Target, a phage tail assembly protein: MTERTTETEITFMHPFHLKSLSEPLEAGTYRLVVDEELIEGLSFTAYRRVATHLELPAISVAMTRRQFLQVSSAEIDEALVRDAANMDAGAQ

Starting minibinder, 88 residues: SDERIRASEVIVRIYRESGEPLEEIVIEGMDASRSELEVFLEALFRRLGMRPIPFRLELEPSGRGLMSVVTLDLDGERLRAVIEFRPQ

Computed backbone of the complex, before any changes:
């Protein structure tokens, strides 16, 4: 089974909340780490997403030890939608 | 009929009838006719051990892209596959 890990950066403009945490996370750019397995025998390249982790804290925060919080892609997408809707939250 | 569907990424999320997430599949791009896409999706679901209930893709707007839904069967349990076609 062919496996791969992809790393991407995602940016939150505002503090955001995830279900697994009781406290919001600070605004910033975070590394998202996705473990995937290739699904062979298909006409387009497809991967099964096995695990997704959000690396904490944000990339800009200097730390020698980092944590990896297991999340779902859907949860991250929803958080980003909420973040975009909050662009003017400070003006309220 | 022979409309081309182009996406930078296609995300397939499969849920149990209860709404519990079961699988998530990412396809690294799509440039296909509707018929080619239906054939591909059939093959994908069968590779996962799931049988799609006969379907024709109906594409609806969703955010900045398109989406569709396919009903699957896994050992007598009905599953829901939500397919999102993301633009470039």
């Amino acid at each position: 089974m062919t496996e791969r890990t992809t790393e991407t950066e995602i940016t939150f403009m505002h503090p955001f909340h995830l279900k697994s945490l009781s406290e919001p996370l600070e605004a910033g750019t975070y590394r998202l780490v996705v473990d995937e397995e290739l699904i062979e025998g298909l006409s387009f390249t497809a991967y099964r997403r096995v695990a997704t982790h959000l690396e904490l804290p944000a990339i800009s925060v200097a730390m020698t030890r980092r944590q990896f919080l297991q999340v779902s892609s859907a949860e991250i997408d929803e958080a980003l939608v909420r973040d975009a809707a909050n662009m003017d939250a400070g003006a309220q | 009929s022979d409309e081309r569907i182009r996406a930078s990424e296609v995300i397939v999320r499969i849920y149990r009838e209860s709404g519990e997430p079961l699988e998530e599949i990412v396809i690294e791009g799509m440039d296909a006719s509707r018929s080619e896409l239906e054939v591909f999706l059939e093959a994908l679901f069968r590779r996962l051990g799931m049988r799609p209930i006969p379907f024709r893709l109906e594409l609806e707007p969703s955010g900045r892209g398109l989406m569709s839904v396919v009903t699957l069967d896994l050992d007598g349990e009905r599953l829901r596959a939500v397919i999102e076609f993301r633009p470039q």

The site centred on a target strand whose T45, Y47 and R49 formed backbone hydrogen bonds with the binder's second strand. The target's loop from I39 to F44 met the binder's first helix, and a target helix carrying S73, A74 and D77 met its first strand. All structures and binding effects here, however plausible, were computed rather than measured. Residues below are the binder's unless assigned to the target.

## Variant 1: R13M, E24A

R13 in the first strand and E24 in the second formed salt bridges with target D77 and R49, respectively. Following their replacement, predicted binding was essentially unchanged, and the starting design remained the parent sequence. Both bridges disappeared, but M13 lay against target S73 and A74, and A24 kept its backbone bond, which may have sufficed.

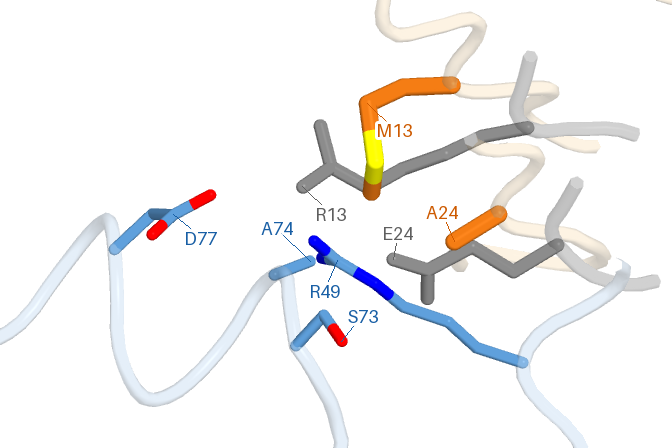
R13M and E24A with target R49, S73, A74 and D77; old side chains are gray, new ones orange and target residues blue. The close-ups each come from a single predicted structure, whose polar contacts are dashed; the text follows the consensus of the predictions, so the two can differ.

## Variant 2: E24D, I25V

E24 bonded to target R49 and S73, while neighbouring I25 touched target I39 and R48. With both shortened, the predicted interface became stronger, making this the parent sequence. D24 kept the same bonds and V25 touched only target I39, so the contacts did not explain the gain.

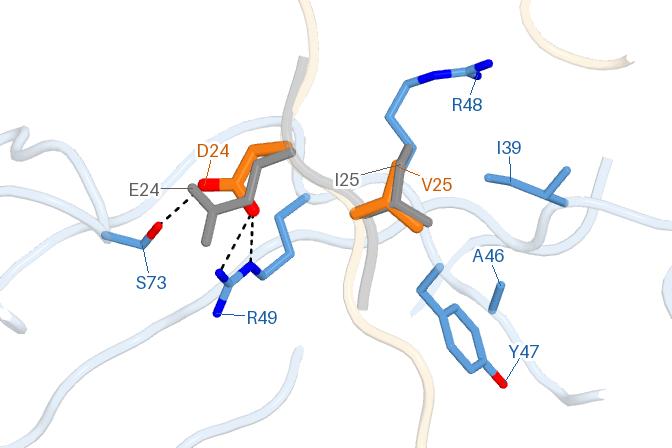
E24D and I25V with target I39, R48, R49 and S73.

## Variant 3: E23L, R86P

E23 in the second strand paired with target R48, and R86 in the sixth with target D77. The direction of predicted binding was downward. L23 still touched target R48, but both salt bridges were lost, as was that of D24. Proline, lacking a backbone NH, may also have disturbed its strand.

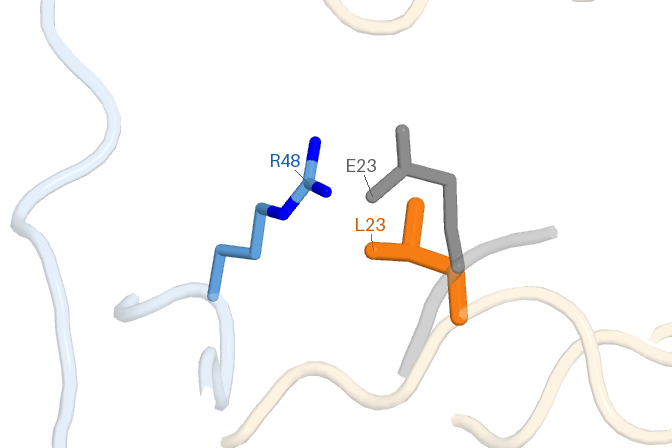
E23L with target R48.

## Variant 4: D24H, V26F

D24 formed a salt bridge with target R49, and V26, along the same strand, rested against target Y47 and R49. After these replacements, the binder was predicted to hold on more loosely than the parent sequence. The backbone bonds survived, but H24 lost the bridge and F26 touched target R4 instead. The rings may have fitted this surface poorly.

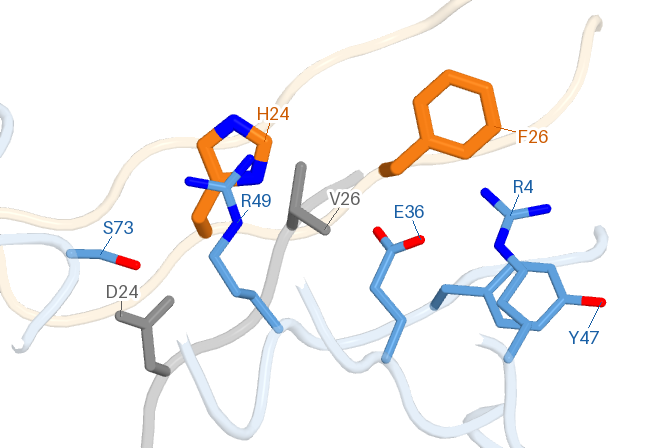
D24H and V26F with target R4, Y47, R49 and S73.

## Variant 5: V26T, L66F

V26 touched target Y47 and R49; L66, in the fifth strand, had no lasting target contact. Following this pair, the complex showed impaired predicted binding. T26 kept only its backbone bond, and F66 found no partner. Trading a methyl for a hydroxyl plausibly cost nonpolar contact, although F66 could have affected the fold.

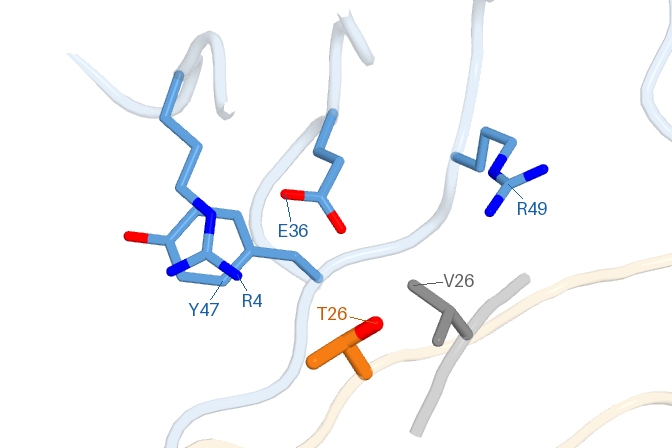
V26T with target Y47 and R49.

## Variant 6: R47P, L48Y

In the first helix, R47 bonded to the backbone of target E40 and touched target G41, while L48 grazed target I39 and R48. Under these replacements, the modelled interface became neither stronger nor weaker. Neither new residue engaged the target steadily, suggesting that the old contacts contributed little.

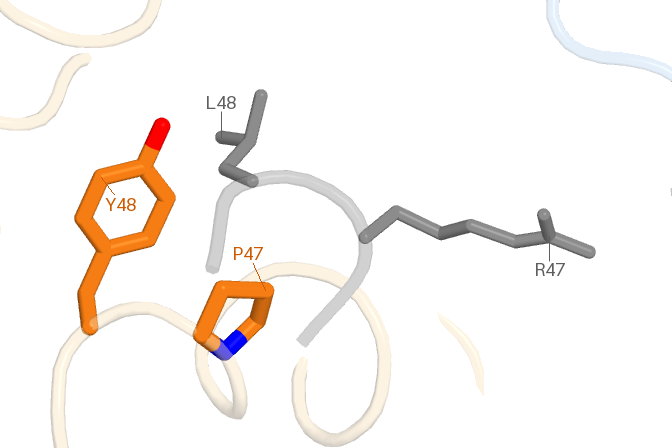
R47P and L48Y, with the old binder laid onto the new pose.

## Variant 7: F40R, L44V

In the same helix, F40 touched target L42 and F44, and L44 touched target L42. Predicted binding moved in neither direction. R40, V44 and I27 all met target F44, so the loop may accommodate several packing arrangements.

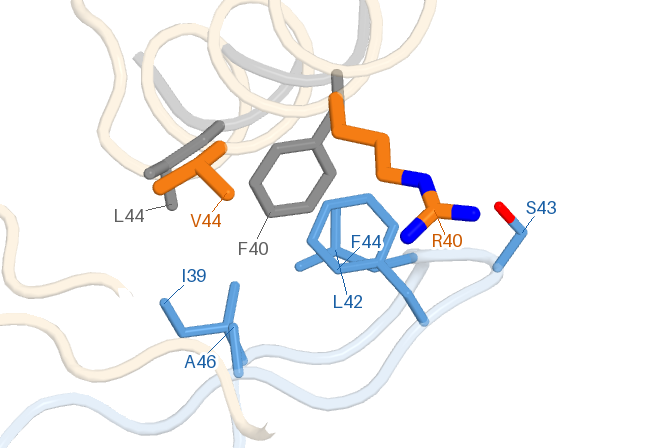
F40R and L44V with target L42 and F44.

## Variant 8: R13F, V25E

R13 contacted target S73, A74 and D77, and V25 lay against target I39. After both replacements, the binder was expected to hold on far more loosely than the parent sequence. No reliable arrangement of the complex emerged. A carboxylate beside nonpolar target I39 was a plausible cause, inseparable here from the new ring at position 13.

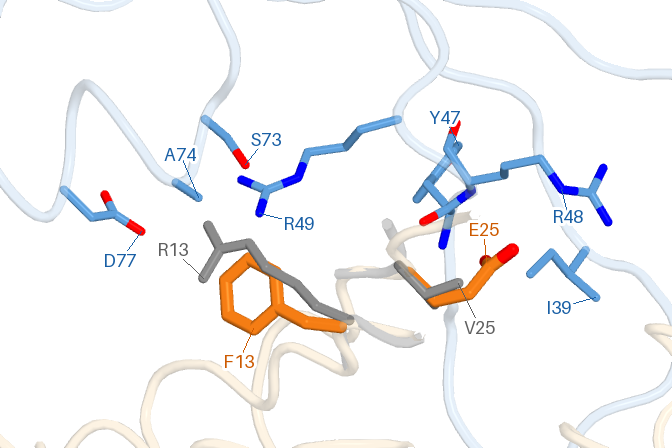
R13F and V25E laid onto the parent's pose, with target I39, S73, A74 and D77.

## Variant 9: D31H, R47L

D31, in the third strand, brushed target F44, while R47 contacted target E40 and G41. Following their replacement, computed binding was about the same. H31 made no persistent contact, and L47 settled against target G41 and L42, perhaps offsetting the lost hydrogen bond.

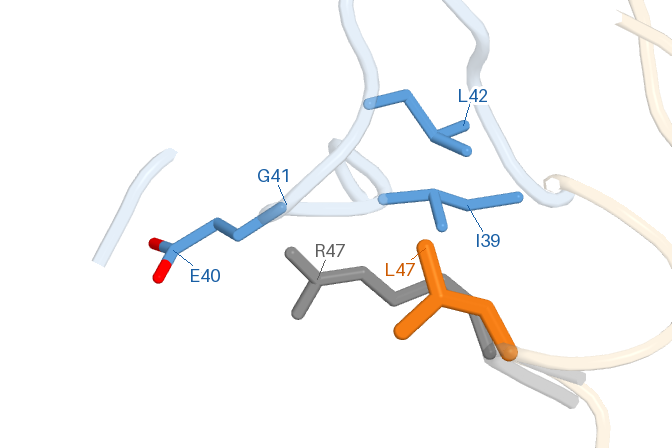
R47L with target E40, G41 and L42.

## Variant 10: R47M, R64F

R47 contacted target E40 and G41, whereas loop residue R64 had no regular partner. Under these replacements, the predicted interface became stronger, and both were carried forward. M47 touched target G41 and L42, and F64 reached target L80 and V81. Since leucine at 47 had made similar contacts without a gain, F64 seemed the likelier contributor, though it was never tested alone.

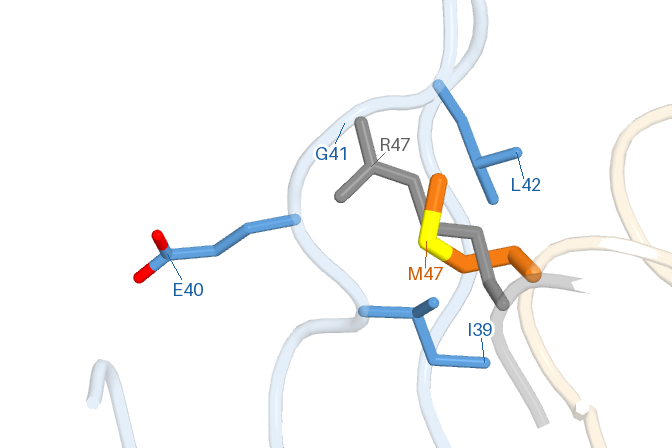
R47M with target E40, G41 and L42.

## Variant 11: V26I, G63P

V26 rested against target Y47 and R49, and loop residue G63 made no sustained contact. The direction of predicted binding was upward, and this became the parent sequence. I26 kept the same partners, while P63 met target V81 and F64 left target L80. Fuller packing at 26, a stiffer loop, or both could have helped.

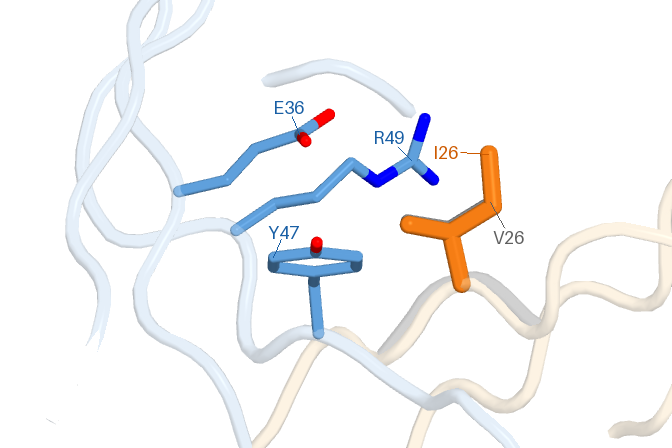
V26I with target E36, Y47 and R49.

## Variant 12: R13Y, I26H

R13 formed a salt bridge with target D77, and I26 covered target Y47 and R49. After their replacement, the modelled binder held on far more loosely than the parent sequence. Y13 and H26 hydrogen-bonded to target D77 and E36, respectively, but H26 lost the packing against target Y47. The new polar bonds apparently compensated poorly.

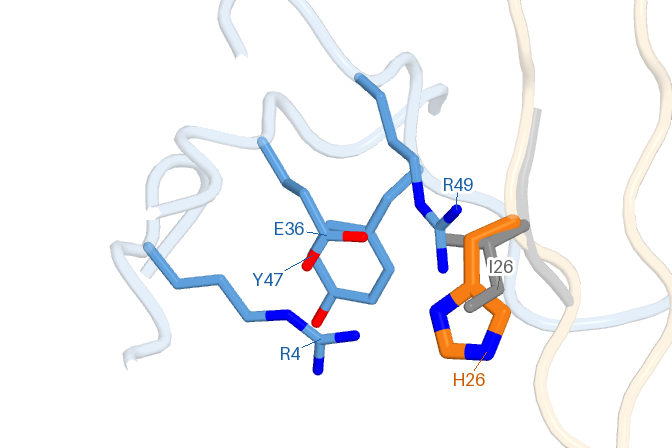
I26H with target E36, Y47 and R49.

## Variant 13: R13V, D24L

R13 and D24 paired with target D77 and R49, respectively. Following these replacements, predicted binding was greatly impaired. V13 lost touch with the target, L24 kept its backbone bond without the salt bridge, and I26 lost its side-chain contacts. Because variant 1 had tolerated losing both charges in an earlier background, side-chain shape probably mattered too.

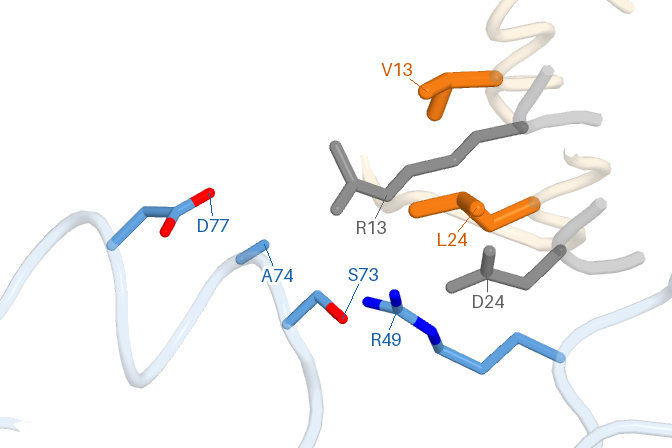
R13V and D24L with target R49, S73, A74 and D77.

## Variant 14: I11Q, D24L

I11, in the first strand, and D24 both contacted target R49. Under this pair, the computed interface became much weaker. Q11 disengaged, L24 made no salt bridge, and R13 lost target S73 and A74. A second large loss involving D24L cast suspicion on leucine without isolating it.

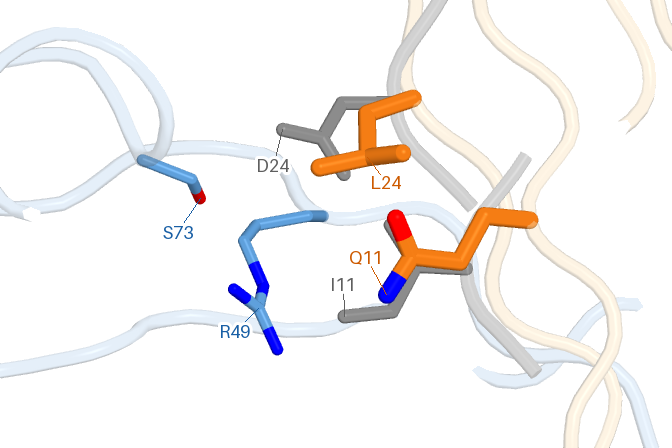
I11Q and D24L with target R49 and S73.

## Variant 15: D24P, E28I

Along the second strand, D24 bonded to target R49, and E28 to target R4 and T45. Predicted binding went sharply downward. The binder could not be placed with confidence, leaving its contacts unknown. Proline probably disrupted strand pairing, while isoleucine could not supply a salt bridge to target R4.

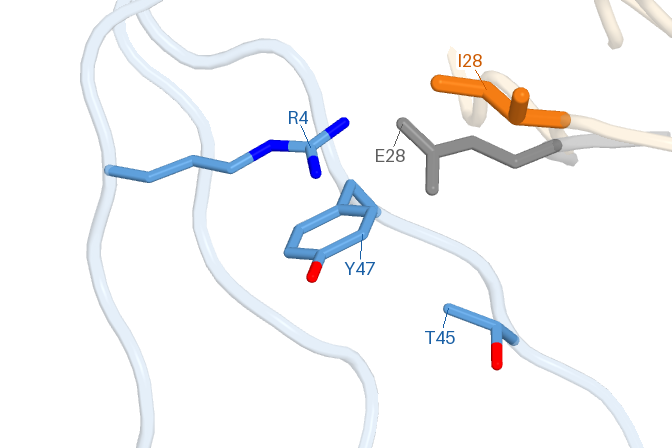
E28I laid onto the parent's pose, with target R4, T45 and Y47.

## Variant 16: R13I, I27W

R13 contacted target S73, A74 and D77, and second-strand I27 touched target F44. After these replacements, the binder was predicted to hold on more loosely than the parent sequence. W27 retained its partner, but I13 only skimmed target R49 and A74. Lost reach toward the target helix was a plausible reason, though tryptophan's bulk may have contributed.

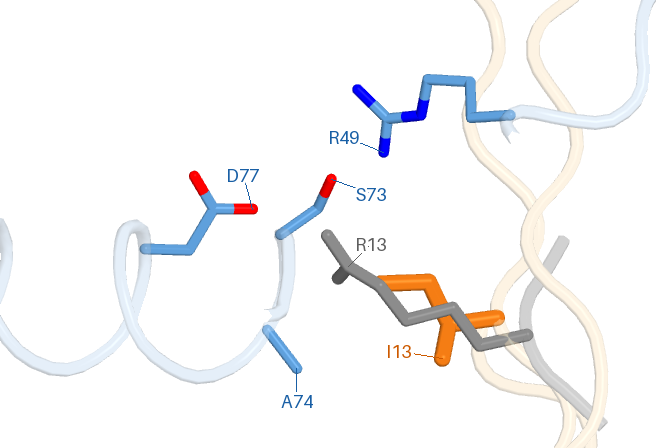
R13I with target R49, S73, A74 and D77.

## The best design and what the predictions favored

Variant 11 was the best overall: SDERIRASEVIVRIYRESGEPLEDVIIEGMDASRSELEVFLEALFRMLGMRPIPFRLELEPSPFGLMSVVTLDLDGERLRAVIEFRPQ

It carried E24D, I25V, V26I, R47M, G63P and R64F. Its interface was confidently modelled, and its predicted binding was far better than the starting design's.

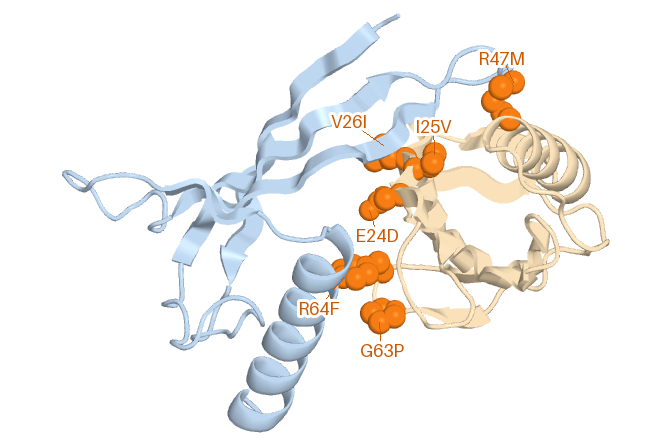
The final complex, with the target pale blue, the binder pale orange and side chains that differ from the start as orange spheres.

Replacements always came in pairs, so preferences at single positions remained inferences. The predictions favored an intact strand pairing through binder positions 24, 26 and 28. Acidic residues at 23, 24 and 28 complemented target R48, R49 and R4, while valine at 25 and isoleucine or valine at 26 suited target I39 and Y47. I11 added nonpolar contact with target R49.

Toward the target helix, they favored a long, flexible arginine or methionine at 13, R86 opposite target D77, and proline and phenylalanine at 63 and 64 against target V81. Binder positions 40, 44 and 47, facing the target loop, were more forgiving.

The choices to avoid, judged by the pairs with weaker predicted binding, were aromatic or β-branched residues at 13, leucine or histidine at 24, charge at 25, polar or aromatic residues at 26, and proline within the contacting strands.